How do you hold on to a protein surface where greasy side chains lie right beside charged ones? A binder has to cover the hydrocarbon while leaving each charge either a partner or access to water. That was the problem posed by a largely helical site on our target, a DUF2089 domain-containing protein from Thermotogaceae.

The target sequence was: MEMSSKCPLCGGNVVVTSFKCTECGSKVEGQFTLNEFSSLSKQDLDFLREYLKNRGNLTKVAEKLGISYPTAHSYFNRLLRNLGYISSEEEKERVSSISEVLNKLESGEYDFSMALSILKKEVRGK

The starting design, a three-helix minibinder of 70 residues, was: NDEDEIRVLMEIIVMLAEARGNLKRAKRLMRILMMFVRELMKDASPEHRREIEDLAKEAEEIMKDIMANQ

A model of the two together, with the target as the first chain:
């Protein structure tokens, strides 16, 4: 049974107070925290495994899972949020920034070359 | 470069998929996406052209689904 970093009663974070080495049999006592990967749901962990097996190629992950690319991208963002690597506010800010560039392209304030240059910078920065 | 262009297209496609339930916004995003496809195709290598075409096809499928659910 895999250990979770979440308390089964309240969902709070747990601390490991002891463990036993399977090789030498030593029991170690203390206060040990679990890393962010231990709190992933089965679905997020399974997605992460596919992501790594495909060397970060979301198109191949989407193909293997039988889902659309936007869905795979959404699952990847959920994984990043659940690991604490990005926030919902950072995602909203990124979408808002892209939307602003697209608005300026439609209004004629930006030509295609300028809009593309700015958008390339936005996607590269992540 | 070619990877950055693909990433830009992917971002717009994700925005299109998230526009389910808002046909006006979806139509706008689809028009913008197809403009990017046309412009990027002008100088695309055969390999890059195929990548762009695959993304355009996925966007068309998303748009068809949005239209069918009106």
């Amino acid at each position: 049974m895999e250990m979770s970093s979440k308390c089964p009663l309240c969902g709070g974070n747990v601390v490991v107070t002891s463990f036993k080495c399977t090789e030498c049999g030593s029991k170690v006592e203390g206060q040990f925290t679990l890393n962010e990967f231990s709190s992933l749901s089965k679905q997020d962990l399974d997605f992460l495994r596919e992501y790594l097996k495909n060397r970060g190629n979301l198109t191949k992950v989407a193909e293997k899972l039988g889902i659309s690319y936007p869905t795979a991208h959404s699952y990847f963002n959920r994984l990043l949020r659940n690991l604490g690597y990005i926030s919902s506010e950072e995602e909203k800010e990124r979408v808002s920034s892209i939307s602003e560039v697209l608005n300026k392209l439609e209004s004629g304030e930006y030509d295609f070359s300028m809009a593309l240059s700015i958008l390339k910078k936005e996607v590269r920065g992540k | 470069n070619d990877e950055d262009e693909i990433r830009v297209l992917m971002e717009i496609i994700v925005m299109l998929a998230e526009a389910r339930g808002n046909l006006k916004r979806a139509k706008r995003l689809m028009r913008i996406l197809m403009m990017f496809v046309r412009e990027l195709m002008k100088d695309a290598s055969p390999e890059h052209r195929r990548e762009i075409e695959d993304l355009a096809k996925e966007a068309e499928e998303i748009m068809k689904d949005i239209m069918a659910n009106q």

Every structure and binding outcome here was computed, and none was measured. A script chose the substitutions, all in the binder, and each mutant was built on and compared with the best so far, which I'll call the working design.

We began with V8I in helix 1, where the valine lay against target L116, L119, K120 and V123. Engineered into the starting design, V8I tightened predicted binding. The isoleucine kept all those partners but L116, while binder I12 gained target L102 and binder L55 gained target Y69. An extra carbon probably filled this patch better. This mutant became the working design.

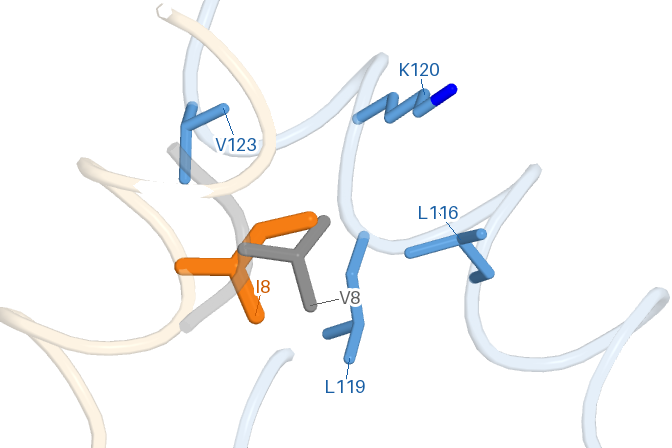
V8I beside target L116, L119, K120 and V123, with the old side chain gray, the new one orange and target residues blue. Only one of the repeated predictions is pictured each time, with dashes for its possible hydrogen bonds; only those that persist from model to model count as bonds in the text.

D54E lengthened a helix 3 aspartate that touched target Y69 and sat near the like charge of target E63. For predicted binding, it was inconsequential. The glutamate only grazed Y69, suggesting that this contact mattered little, and D54 stayed.

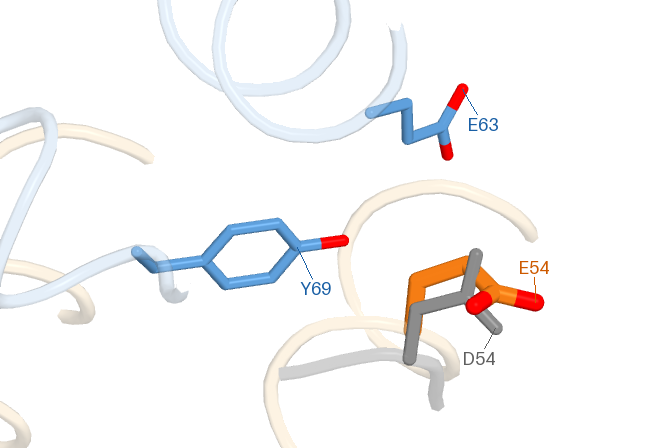
D54E with target E63 and Y69.

E3Q+E11S changed helix 1. Binder E3 only brushed target G56, N57 and L58, while E11 formed a salt bridge with target R94, hydrogen-bonded to H73 and touched I98. According to the prediction, the pair made the binder worse at holding the target. Q3 had no stable partner, and S11 merely skimmed target I98 and V123. Losing the polar bonds of E11 seemed the likelier cause, though neither substitution was tested alone.

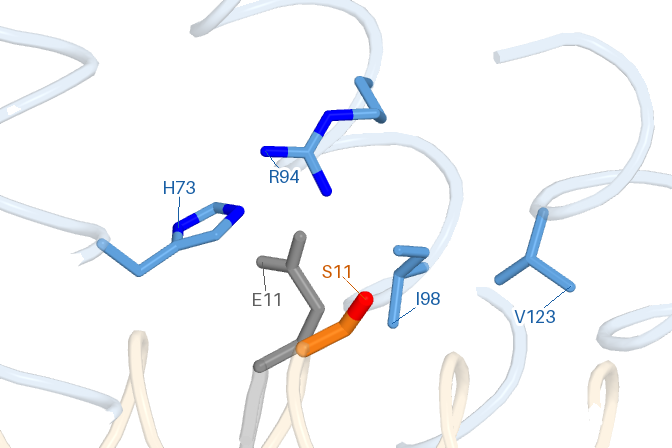
E11S with target H73, R94, I98 and V123.

F36Y added a hydroxyl to a helix 2 ring nestled among target L102, L105, F112 and L119. Were it adopted, the target would be expected to be held far more weakly. No reliable bound arrangement emerged. Presumably this oily pocket offered the hydroxyl neither room nor a hydrogen-bonding partner.

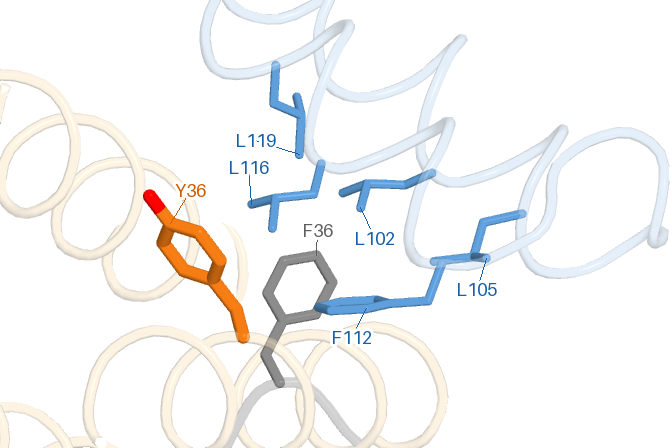
F36Y among target L102, L105, F112, L116 and L119.

E5W+V14F replaced two helix 1 residues: E5, salt-bridged to target K120, and V14, resting on target P70 and H73. Computed against the working design, the outcome was strongly negative for binding. The binder could not be placed with confidence. Crowding by either larger ring, or the lost salt bridge, could have been responsible.

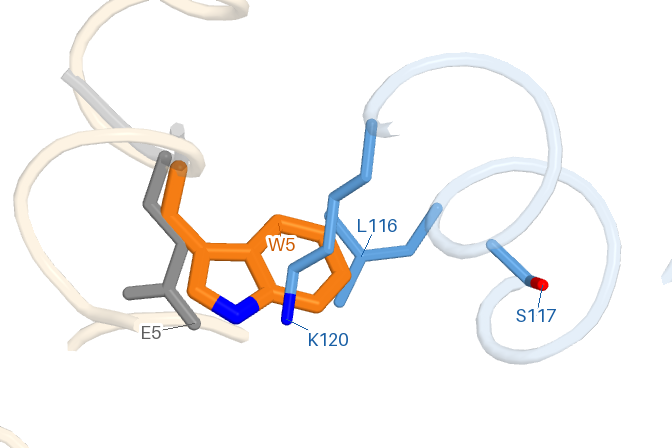
E5W, laid onto the earlier design's pose, near target L116, S117 and K120.

In M15L+L55H, the helix 1 methionine had touched target I98 and S99, and the helix 3 leucine target Y69. Built into the working design, the pair preserved predicted binding. L15 made only glancing contacts and H55 no lasting ones, so both positions appeared tolerant. Neither substitution was kept.

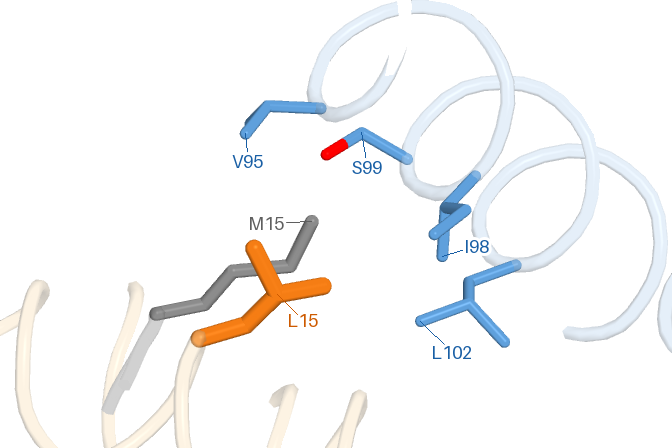
M15L with target V95, I98, S99 and L102.

F36V+E58I changed the ring in the target's L102 pocket along with a helix 3 glutamate, which lay across target S68, Y69 and P70 and hydrogen-bonded to the Y69 backbone. For modelled binding, this was harmful. V36 reached only target F112, and I58 only Y69, without the hydrogen bond. An underfilled pocket and a missing polar anchor were both plausible costs.

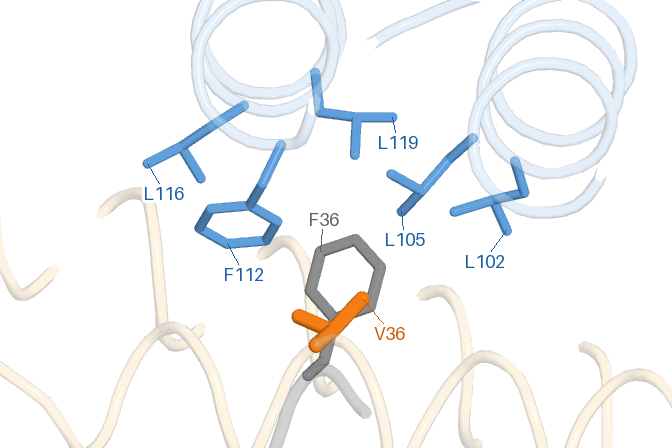
F36V among target L102, L105, F112, L116 and L119.

Next came M10L+L55Y. Binder M10, in helix 1, had touched target L58 and T59, and binder L55 target Y69. The prediction made this binder worse at holding the target. L10 now met Y69, while Y55 hydrogen-bonded to T59. Perhaps the exchange of partners fitted less snugly; a new hydrogen bond need not repay the cost of displacing water.

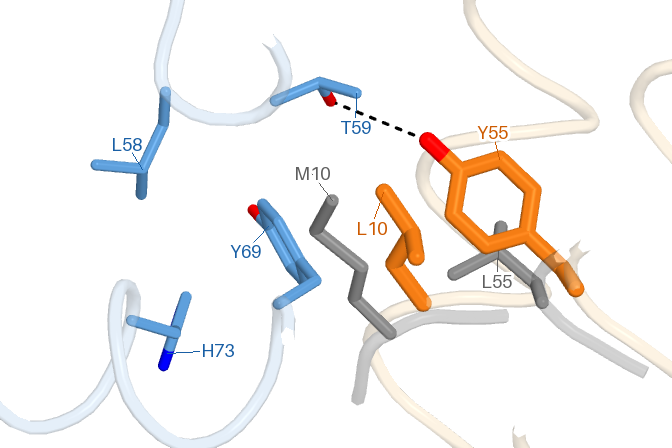
M10L+L55Y with target L58, T59, Y69 and H73.

M10H changed that methionine alone, at its place against target L58 and T59. With it, the target was predicted to be held about equally tightly. The histidine lay against target Y69 and hydrogen-bonded to it, possibly offsetting the lost packing. The working design kept M10.

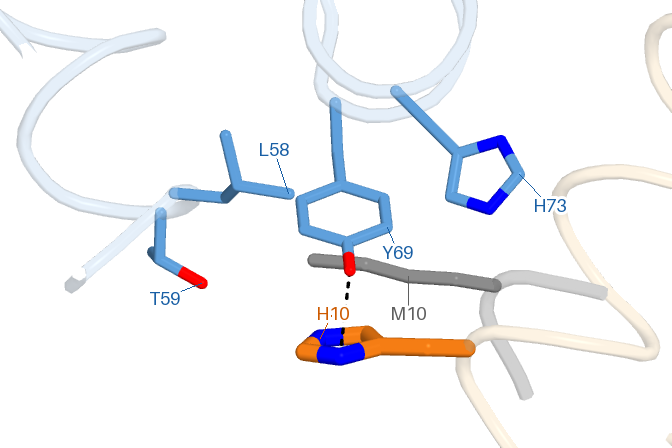
M10H with target L58, T59, Y69 and H73.

D4N neutralized a helix 1 aspartate that touched target K120 and formed a salt bridge with target R124. The computed outcome was strongly negative for binding. The binder shifted, N4 hydrogen-bonded to the backbone of target V123, and the bridge from binder E5 to K120 disappeared too. Since asparagine is nearly the size of aspartate, the charge had probably kept this end of the helix in register.

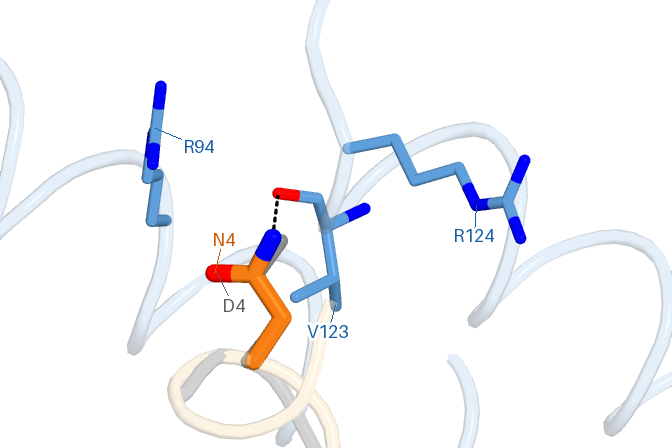
D4N, with the old binder laid onto the new pose, near target R94, V123 and R124.

L55V shortened the leucine resting on target Y69. Introduced into the working design, it left predicted binding about the same. The valine had no consistent contact, but binder A17 and I62 picked up target P70, which may have compensated. It was not carried forward.

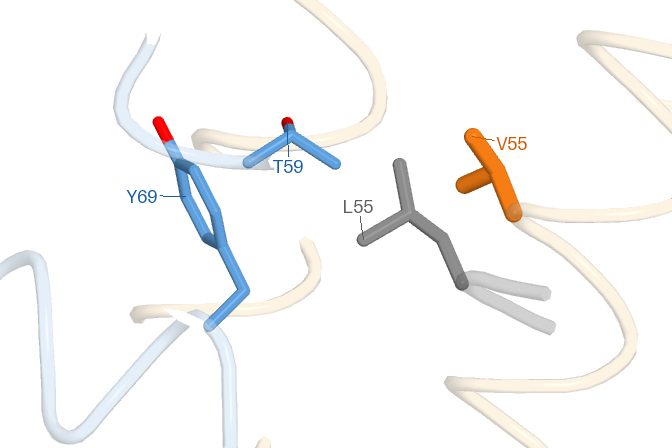
L55V with target T59 and Y69.

I8Y put an aromatic ring where isoleucine met target L119, K120 and V123. For predicted binding, it was very harmful. No trustworthy complex emerged, and I would infer that a space suited to valine or isoleucine could not take tyrosine.

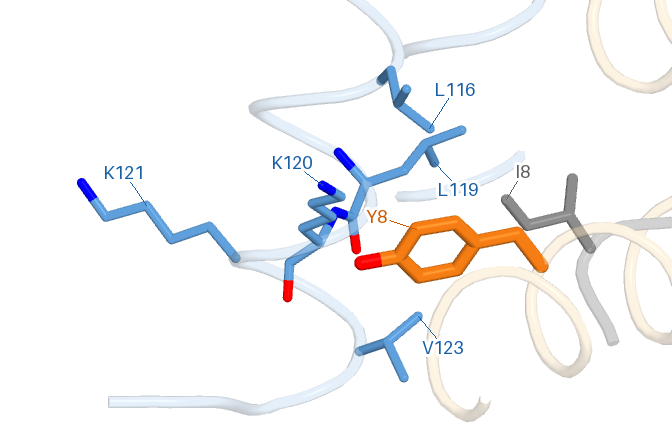
I8Y with target L116, L119, K120, K121 and V123.

L40I moved the branch of a helix 2 leucine lying on target F112 and L116. According to the prediction, the binder was no better or worse at holding the target. The isoleucine lost both contacts, while binder F36 gained L116, perhaps covering for it. L40 stayed.

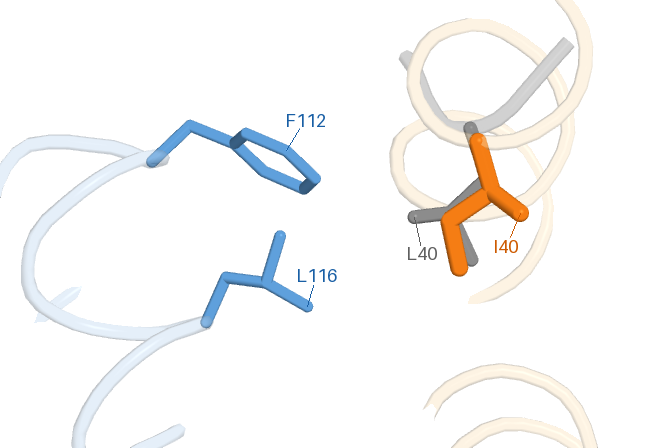
L40I with target F112 and L116.

L40K swapped the same leucine, beside target F112 and L116, for lysine. Were it adopted, the modelled hold on the target would be far weaker. The lysine found no steady partner, and binder L55 and E58 lost packing around target Y69. Isoleucine had given up the same local contacts harmlessly, so the likelier problem was positive charge beside a hydrophobic patch.

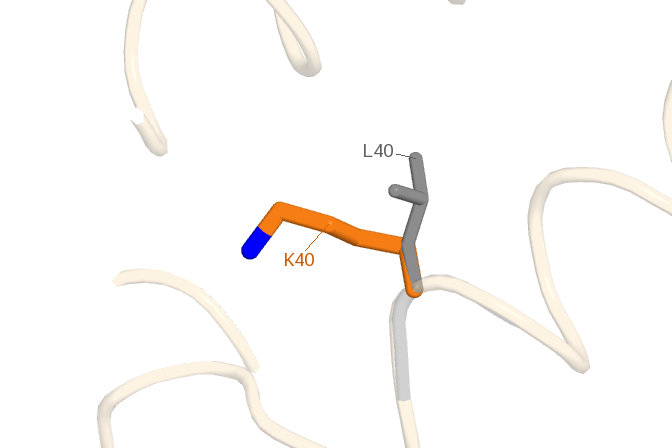
L40K, with the old binder laid onto the new pose and no target residue close enough to be drawn.

E18Q+L55M altered a helix 1 glutamate with no regular target contact and the leucine on target Y69. Computed against the working design, the outcome was positive for binding. Q18 still had no partner, but M55 spanned target T59 and Y69, and binder A17 and I62 gained target P70. Methionine's flexible reach may have helped, although removing the charge at position 18 could also have contributed. Both joined V8I in the working design.

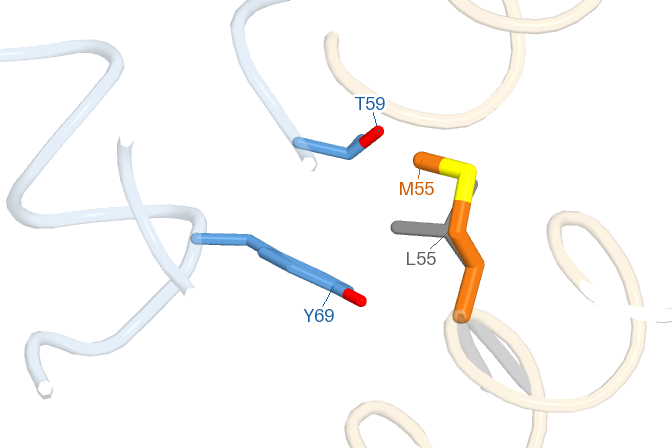
L55M with target T59 and Y69.

On that background came M10L+E61D. Binder M10 now touched target L58, Y69 and H73, whereas E61, in helix 3, had no persistent contact. Together the substitutions preserved predicted binding. L10 retained Y69 and H73, apparently enough here, and D61 remained unengaged. Neither was retained.

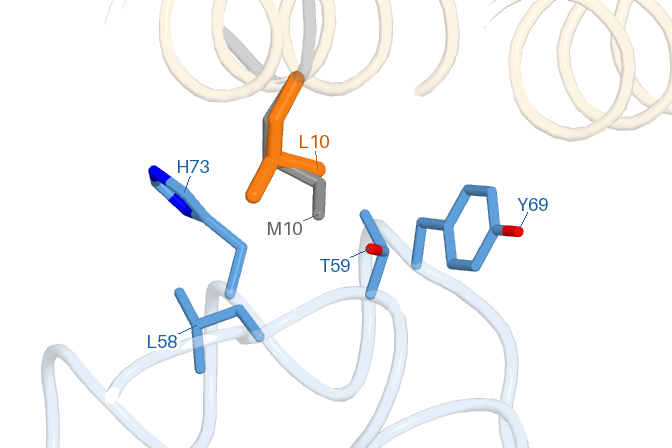
M10L with target L58, T59, Y69 and H73.

E58M replaced the glutamate that touched target S68 and Y69 and bonded to the Y69 backbone. For computed binding, it was harmful. Methionine kept only the packing against Y69, and binder E11 lost its hydrogen bond to target H73. A carboxylate can accept a hydrogen bond from a backbone amide, and greasy contact was probably a poor substitute.

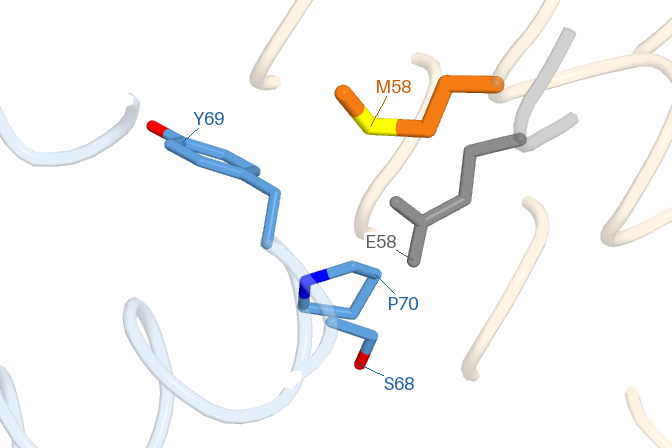
E58M with target S68, Y69 and P70.

R7Q+L29Y changed a helix 1 arginine lying on target V123 and a helix 2 leucine just brushing target L102. By the prediction, the binder held the target no better or worse. Q7 still touched V123, suggesting that this contact needed no charge, and Y29 settled against L102 without evident net benefit. The working design stood.

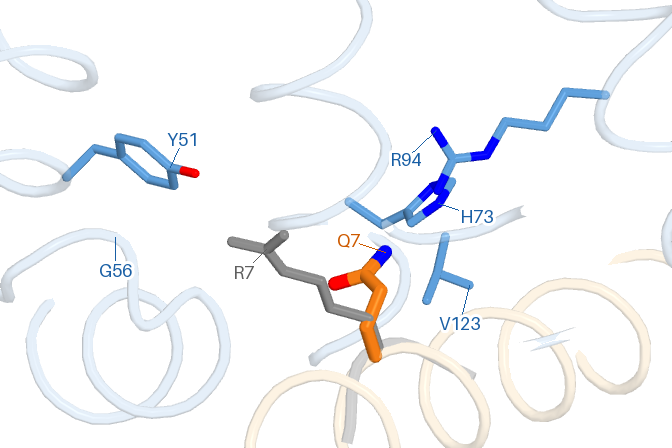
R7Q with target Y51, G56, H73, R94 and V123.

M10L+I62V paired a change at the methionine on target L58, Y69 and H73 with one at a helix 3 isoleucine on target P70. With both in place, the target was expected to be held more weakly. V62 still reached P70, but L10 kept only Y69, and binder E11 lost its contacts with H73. Because M10L had been tolerated alongside E61D, suspicion fell on I62V or the combination, though I62V was never tried alone.

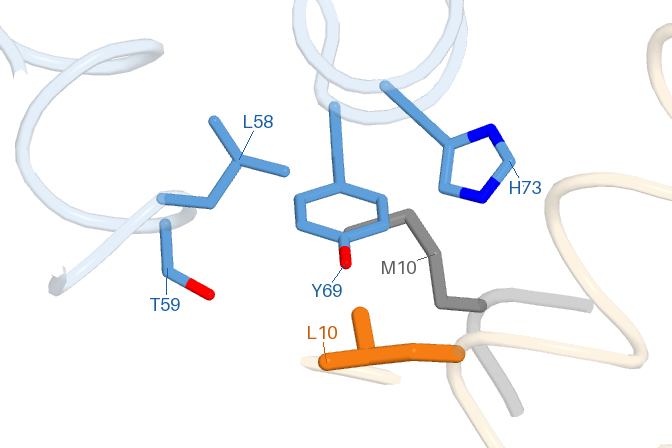
M10L beside target L58, T59, Y69 and H73.

The best design overall was therefore V8I+E18Q+L55M, with a confidently modelled interface and far better predicted binding than the start.

Its sequence was: NDEDEIRILMEIIVMLAQARGNLKRAKRLMRILMMFVRELMKDASPEHRREIEDMAKEAEEIMKDIMANQ

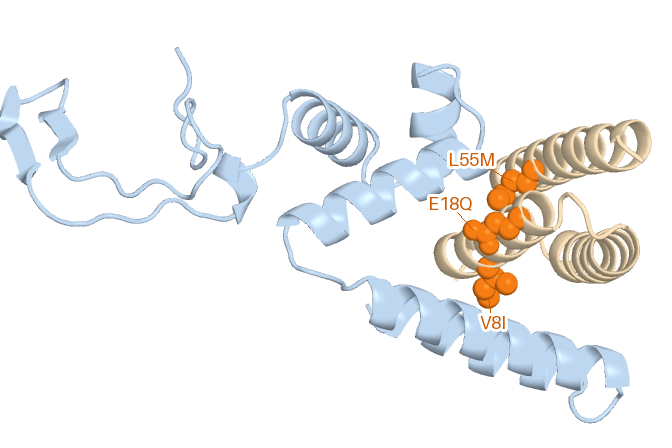
The final complex, with the target pale blue, the binder pale orange and the side chains of V8I, E18Q and L55M as orange spheres.

So what did this target want? The predictions favored closely fitted hydrophobic side chains at two binder positions: isoleucine at 8, against target L119 and V123, and phenylalanine at 36, among target L102, L105, F112 and L119. Around them they favored acidic anchors, with binder D4 facing target R124, binder E58 at the target's Y69 backbone and, less certainly, binder E11 between target R94 and H73. They also favored methionine at 55, across target T59 and Y69, together with glutamine at 18.

Binder positions 7, 10, 15 and 54 tolerated some change. What the predictions discouraged was tyrosine at 8 or 36, lysine at 40, and trading an anchoring carboxylate for a neutral side chain, even one of almost the same shape.